# A minibinder against the bacterial S23 ribosomal protein

A phenylalanine on the last helix of the bacterial S23 ribosomal protein marked this site, with lysines around it and a glycine one turn away. The target's N-terminal segment lay alongside, and the binder was a helical protein of 80 residues.

Target: MATGIENLKIYKMAEELEIRAYKNTLNFPREEKYTSANQIRRSSASVCNNIAESYHKSSIKEKIHILEIAKGEAEETRTNILRCGKKKFIDEKEADFISEKYIELLKAINGFIKFLKTKN

Starting binder: DFELSEDLLERMGSNSNVSEDSFVEFVAEAFEELNEAAGSKRPFTEEDRKMAKKGYKVYKTSGMSLETFIALVAEFMEEN

In silico complex, binder last:
């Protein structure tokens, strides 16, 4: 194929965010390692995995369904990051930055879903 | 890792109120760059042009940057 999933714009955005979110969890309190840190790591990875899975679906309806799941995981990650900022596990400015980047990703996924719907 | 050319990105970045015709041409240019990177000979068809026009309507309400939306549309079209 001309391009692989790793070159898709929304996948690249999600991957950068997963890596950034992961790095921020490295300094969480030990008691949060298996709760907040794990929850953020799981959901941020799930965004990437769902975007990649949507690529491999042949039908437009299946692509949209999987992308909707990715949106849910992105919103879960965004709100968890914000709460971790309020809990002082993450610097609040950093949490706000990550939140704003997830908003950009959500807009991109929404726009792509709308575009896919024009293919009906 | 393929990326759109700096020339194309610069022209898109300077265009905050793009017309439908310019948008469609940006999609076509991005499509050709993706084709060249992939070694593909898939032509940009009249059906692709119609799809790009539908993309413009979505772009106008999306809140995304021109560069991001052009890349998404061109990538989808090149893959399909």
């Amino acid at each position: 194929m001309a391009t692989g999933i790793e070159n898709l714009k929304i996948y690249k955005m999600a991957e950068e965010l997963e890596i950034r979110a992961y790095k921020n969890t490295l300094n969480f309190p030990r008691e949060e390692k298996y709760t907040s840190a794990n929850q953020i790591r799981r959901s941020s990875a799930s965004v990437c995995n769902n975007i990649a899975e949507s690529y491999h679906k042949s039908s437009i309806k299946e692509k949209i369904h999987i992308l909707e799941i990715a949106k849910g995981e992105a919103e879960e990650t965004r709100t968890n990051i914000l709460r971790c900022g309020k809990k002082k596990f993450i610097d609040e400015k950093e949490a706000d930055f990550i939140s704003e980047k997830y908003i950009e990703l959500l807009k991109a996924i929404n726009g792509f879903i709308k575009f896919l719907k024009t293919k009906n | 890792d393929f990326e759109l050319s700096e020339d194309l990105l610069e022209r898109m970045g300077s265009n905050s109120n793009v017309s439908e015709d310019s948008f469609v041409e940006f999609v076509a240019e991005a499509f050709e760059e993706l084709n060249e990177a992939a070694g593909s000979k898939r032509p940009f068809t009249e059906e692709d042009r119609k799809m790009a026009k539908k993309g413009y309507k979505v772009y106008k309400t999306s809140g995304m940057s021109l560069e991001t939306f052009i890349a998404l549309v061109a990538e989808f079209m090149e893959e399909n």

However believable, the structures and binding effects described here were predicted, never measured.

At the start, binder helix 3 laid Met51 and Val58 along the target's last helix. From helix 4, Leu72 reached target Lys9, Ile10 and Phe112, while Val73 and Phe76 met target Phe115. Each mutant was made from the working design, the best binder up to that point.

## Helix 3 and the target's last helix

The first mutant, with asparagine in place of Met51 and glutamate in place of Val58, was disfavored by the calculation. Met51 had covered target Phe115 and Lys119, and Val58 target Gly111 and Lys114. The mutant could not be placed reliably, perhaps because polar groups suited this greasy surface poorly.

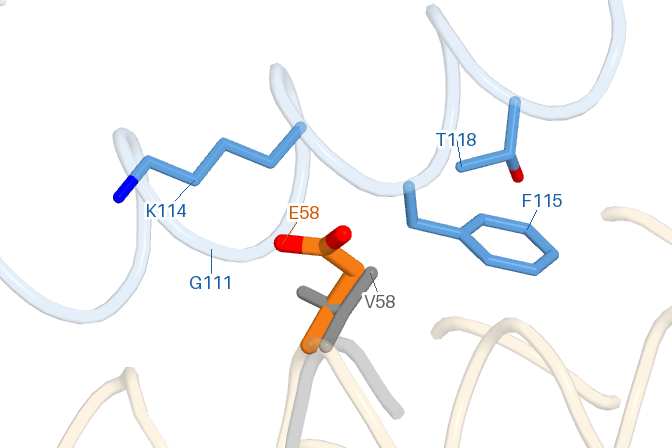
Glutamate in place of Val58, near target Gly111, Lys114 and Phe115, with the old side chain gray, the new one orange and target residues blue. These views use one predicted model apiece and draw its polar contacts as dashes; the discussion ignores those that don't recur across predictions.

Phenylalanine in place of Ala37, leucine in place of Met51 and glutamate in place of Thr61 were favored together and became the working design. Phe37 reached target Thr3, where alanine had had no lasting contact, and Leu51 kept methionine's partners. Glu61 gave up a glancing touch on target Lys114. Added hydrophobic contact may have helped, though no mutation was isolated.

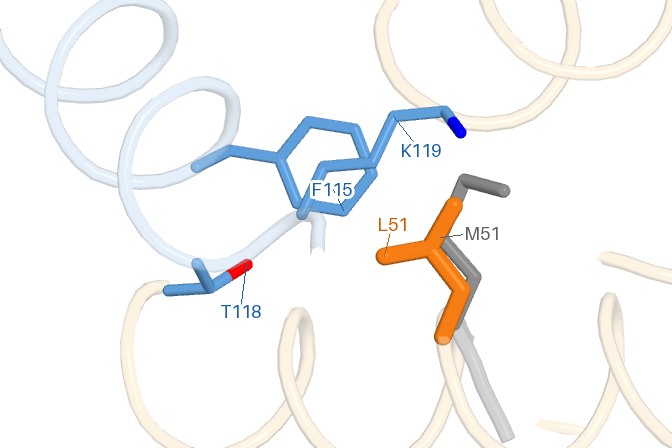
Leucine in place of Met51, near target Phe115, Thr118 and Lys119.

With serine in place of Phe2, aspartate in place of Val58 and tryptophan in place of Glu79, binding was far less likely, by the model. Phe2 had contacted target Asn7, and Glu79 had paired with target Lys63. No dependable complex emerged to explain the result, although an acid at binder position 58 was again a suspect.

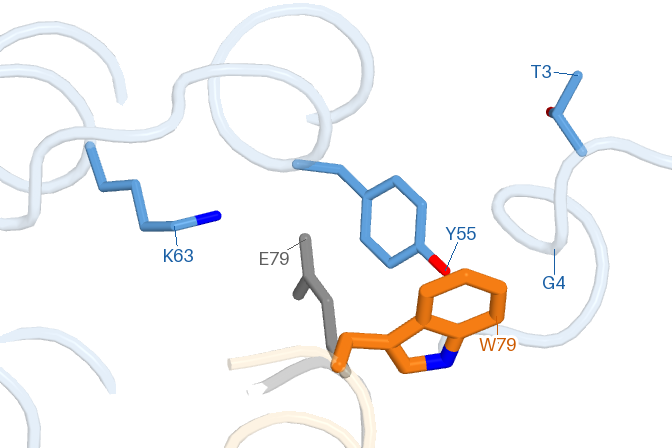
Tryptophan in place of Glu79, near target Thr3, Tyr55 and Lys63.

## Helix 4 and the target's N-terminal segment

Glutamate in place of Lys50 and glutamine in place of Glu75 were favored and carried forward. Binder position 50 made no regular contact either way. Gln75 kept glutamate's contact with target Leu8 and hydrogen bond to the Lys9 backbone, and added a bond to the target's Asn7 backbone. An amide can donate as well as accept, which plausibly suited this stretch. Binder Glu79 also gained a hydrogen bond to target Tyr55.

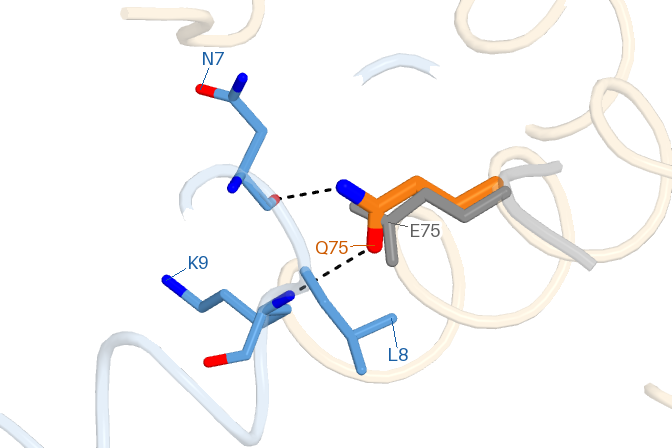
Glutamine in place of Glu75, near target Asn7, Leu8 and Lys9.

Next came methionine in place of Phe2, leucine in place of Val73 and arginine in place of Glu78, which the calculation disfavored. Met2 still touched target Asn7 but lost the backbone hydrogen bonds to it and to target Lys12. Leu73 stayed on target Phe115, while Arg78 lost a faint contact with the target's N-terminus. The missing bonds were one possible cause.

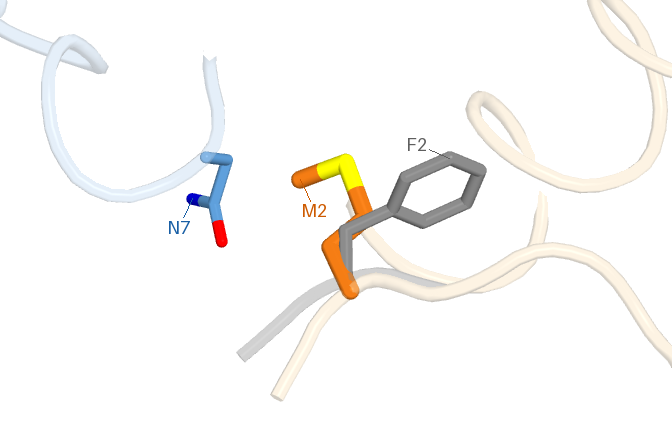
Methionine in place of Phe2, beside target Asn7.

A mutant with aspartate in place of Glu3, aspartate in place of Thr68 and asparagine in place of Glu79 was less likely to bind, by the model. The contacts did not clearly say why. Asp3 retained a salt bridge to target Lys12, Asp68 added one to target Lys9, and Asn79 still bonded to target Thr3 and Tyr55. Losses included position 79's contact with target Ala2 and binder Met64's with target Gly111.

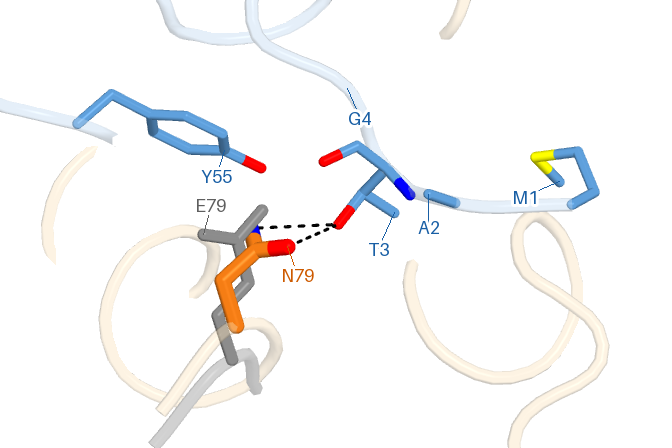
Asparagine in place of Glu79, near target Ala2, Thr3 and Tyr55.

## Around target Gly111

Methionine in place of Phe69, on its own, was favored and joined the working design. The ring had rested against target Gly111 and Phe115, whereas methionine touched only Phe115. Since no contact was gained, the flexible chain may simply have fitted more comfortably between the helices.

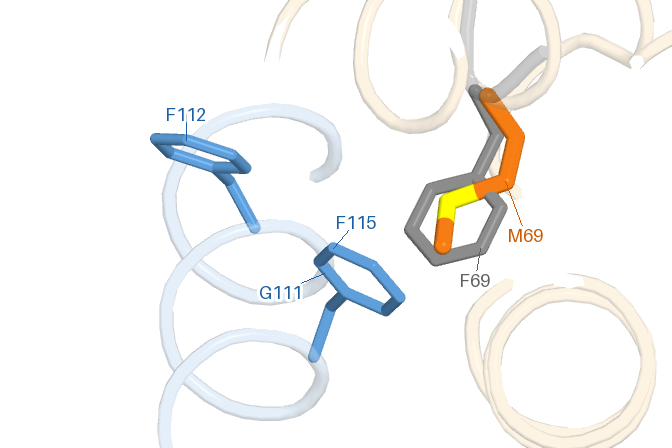
Methionine in place of Phe69, near target Gly111, Phe112 and Phe115.

Serine in place of Asp1 with valine in place of Met64 made binding more likely, by the model, and both were kept. Ser1, like aspartate, only grazed the target. Val64 held target Lys107 and Ala108 while releasing Gly111. A compact side chain may have suited this binder loop, but the credit could not be divided.

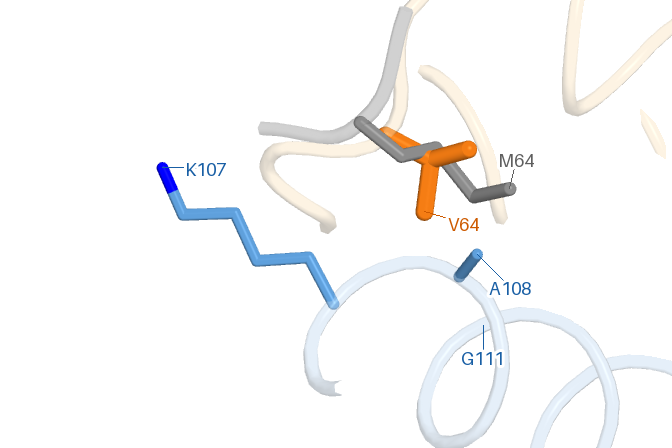
Valine in place of Met64, near target Lys107, Ala108 and Gly111.

## The rim at target Asn7

Leucine in place of Phe2 and glutamine in place of Leu34 were strongly disfavored. Leu2 remained against target Asn7 without the backbone bonds to Asn7 and Lys12, and Gln34 lost a light touch on target Thr3. Binder Phe37 and Ala38 also let go of the target's N-terminus, suggesting that this whole edge had loosened.

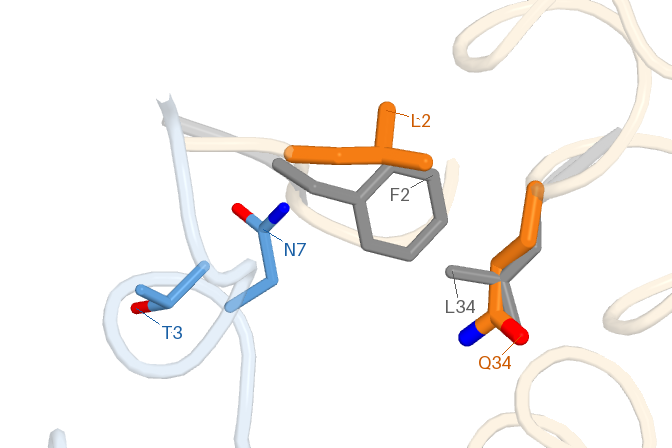
Leucine in place of Phe2 and glutamine in place of Leu34, near target Thr3 and Asn7.

Arginine in place of both Phe2 and Glu78 lowered the modelled likelihood of binding. The same backbone bonds vanished, and Arg78 lost glutamate's contact with target Ala2. The phenylalanine ring probably helped position the binder's backbone, although it was never replaced alone.

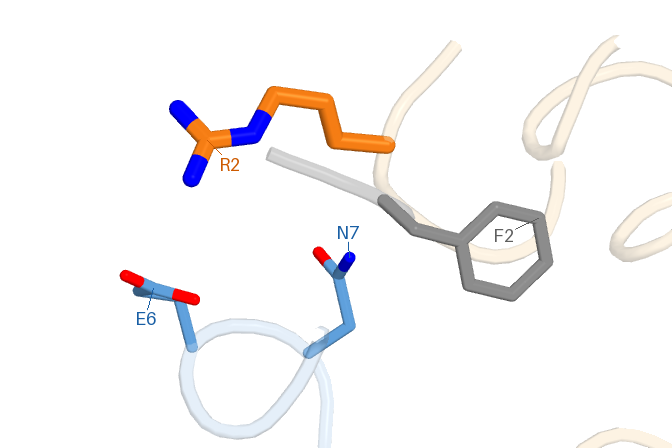
Arginine in place of Phe2, near target Glu6 and Asn7.

## Helix 4, from target Tyr55 to Ile10

Arginine in place of both Lys54 and Glu79 left the prediction about level, and the working design stood. Arg54 reproduced lysine's hydrogen bond to the target's Thr118 backbone. Arg79 kept target Tyr55 but gave up the bonds to target Ala2 and Thr3. Binder Glu78 picked up Thr3, possibly compensating.

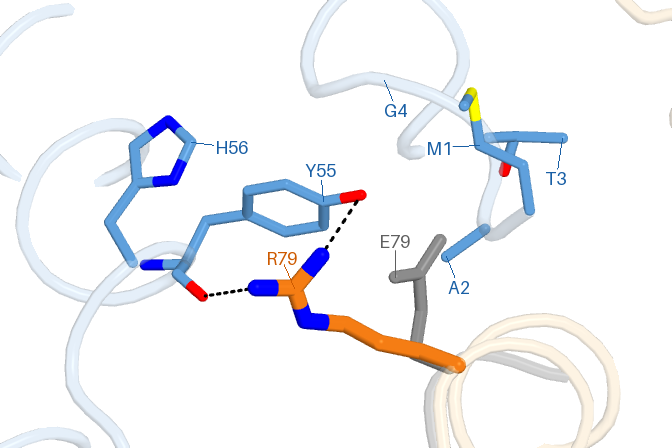
Arginine in place of Glu79, near target Ala2, Thr3, Tyr55 and His56.

Aspartate in place of Glu67 with proline in place of Leu72 was heavily disfavored by the calculation. Asp67 preserved the salt bridge to target Lys9. Pro72 still met target Ile10 and Phe112, trading Lys9 for Leu8. Proline lacks the backbone hydrogen that a helix needs, so strain in helix 4 seemed the likeliest explanation.

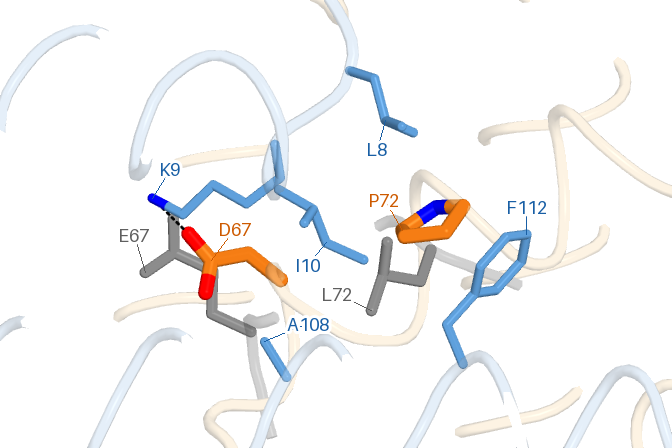
Proline in place of Leu72 and aspartate in place of Glu67, near target Leu8, Lys9, Ile10 and Phe112.

Alanine in place of Val58 with aspartate in place of Glu79 was favored, giving a new working design. Ala58 left target Gly111 but stayed against Lys114 and Phe115, and binder Glu61 and Ser62 now reached that lysine, as though helix 3 had settled closer. The shorter Asp79 kept hydrogen bonds to target Thr3 and Tyr55. Binder Gln75 gained a bond to Thr3 while losing the one to target Asn7. Either mutation could have been responsible.

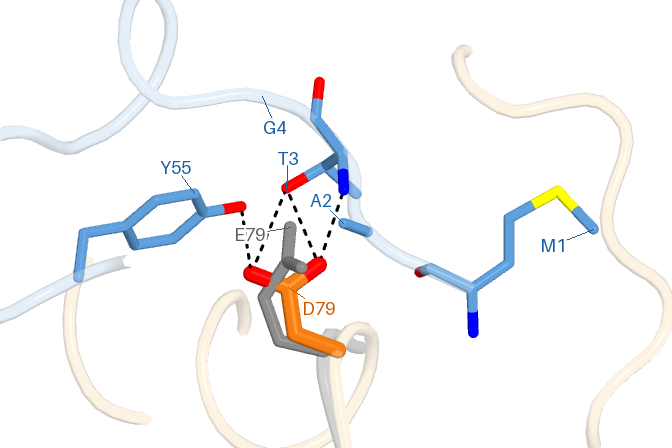
Aspartate in place of Glu79, near target Ala2, Thr3 and Tyr55.

## The loop facing target Lys107 and Ala108

Methionine in place of Leu51, isoleucine in place of Val64 and aspartate in place of Gln75 gave a mutant less likely to bind, by the model. Met51 kept leucine's partners, and Ile64 exchanged target Lys107 for Gly111. The clearest loss was at Asp75, which merely brushed the target where glutamine had bonded to Thr3 and the backbone of Gly4 and Leu8. A short acid presumably could neither reach nor donate as the amide had.

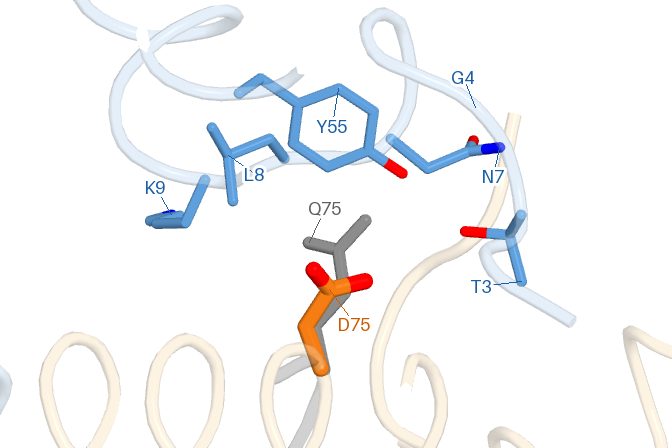
Aspartate in place of Gln75, near target Thr3, Gly4, Leu8 and Tyr55.

Alanine in place of Val64 made little difference to the calculation and was not adopted. Contact with target Lys107 and Ala108 became faint, implying that valine's packing there contributed little.

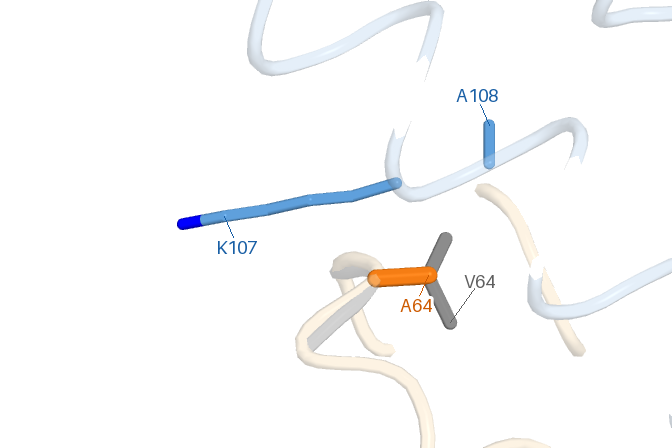
Alanine in place of Val64, near target Lys107 and Ala108.

With arginine in place of Val64 and asparagine in place of Glu78, the model found binding far less likely. Valine had faced target Lys107 and Ala108, and Glu78 had touched target Thr3, but the mutant's placement was too uncertain to read. A long cation may have been crowded here, or repelled by the lysine, although Asn78 could have shared the blame.

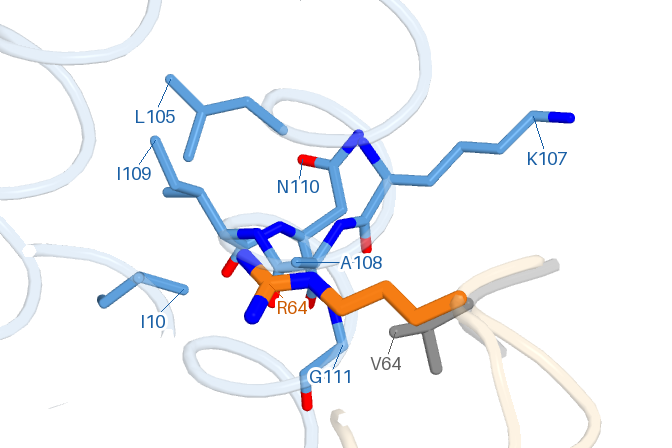
Arginine in place of Val64, overlaid on the earlier design's pose, near target Lys107, Ala108 and Gly111.

## The interface as a whole

The best design overall was the one that introduced Ala58 and Asp79. It also carried Ser1, Phe37, Glu50, Leu51, Glu61, Val64, Met69 and Gln75. The calculation favored it greatly over the start and predicted its interface with confidence.

Final binder: SFELSEDLLERMGSNSNVSEDSFVEFVAEAFEELNEFAGSKRPFTEEDRELAKKGYKAYKESGVSLETMIALVAQFMEDN

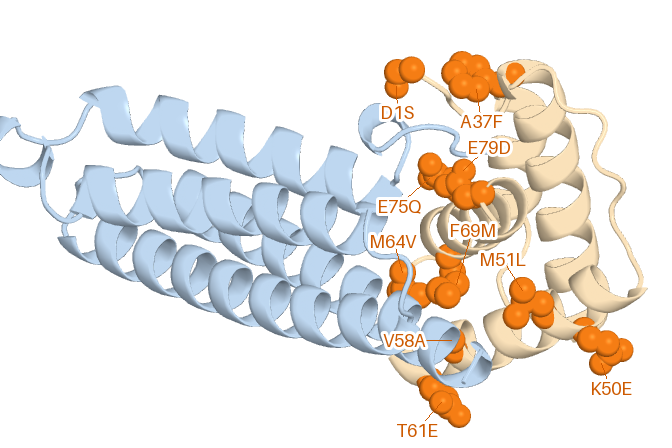
The final complex, with the target pale blue, the binder pale orange and side chains that differ from the start as orange spheres.

The predictions favored a hydrophobic center, with binder Leu51, a flexible Met69, Val73 and Phe76 around target Phe115, and binder Leu72 against target Ile10 and Phe112. Small nonpolar side chains suited binder positions 58 and 64. Along the target's N-terminal segment, the favored pattern was hydrogen bonding, from the binder's backbone at Phe2, an amide at 75 and a short acid at 79 that also reached target Tyr55. Binder Glu3 and Glu67 paired with target Lys12 and Lys9, respectively.

The changes to avoid, all inferred from mutants that carried several mutations, were an acid at binder position 58, arginine at 64, proline at 72, aspartate at 75 and loss of the ring at position 2.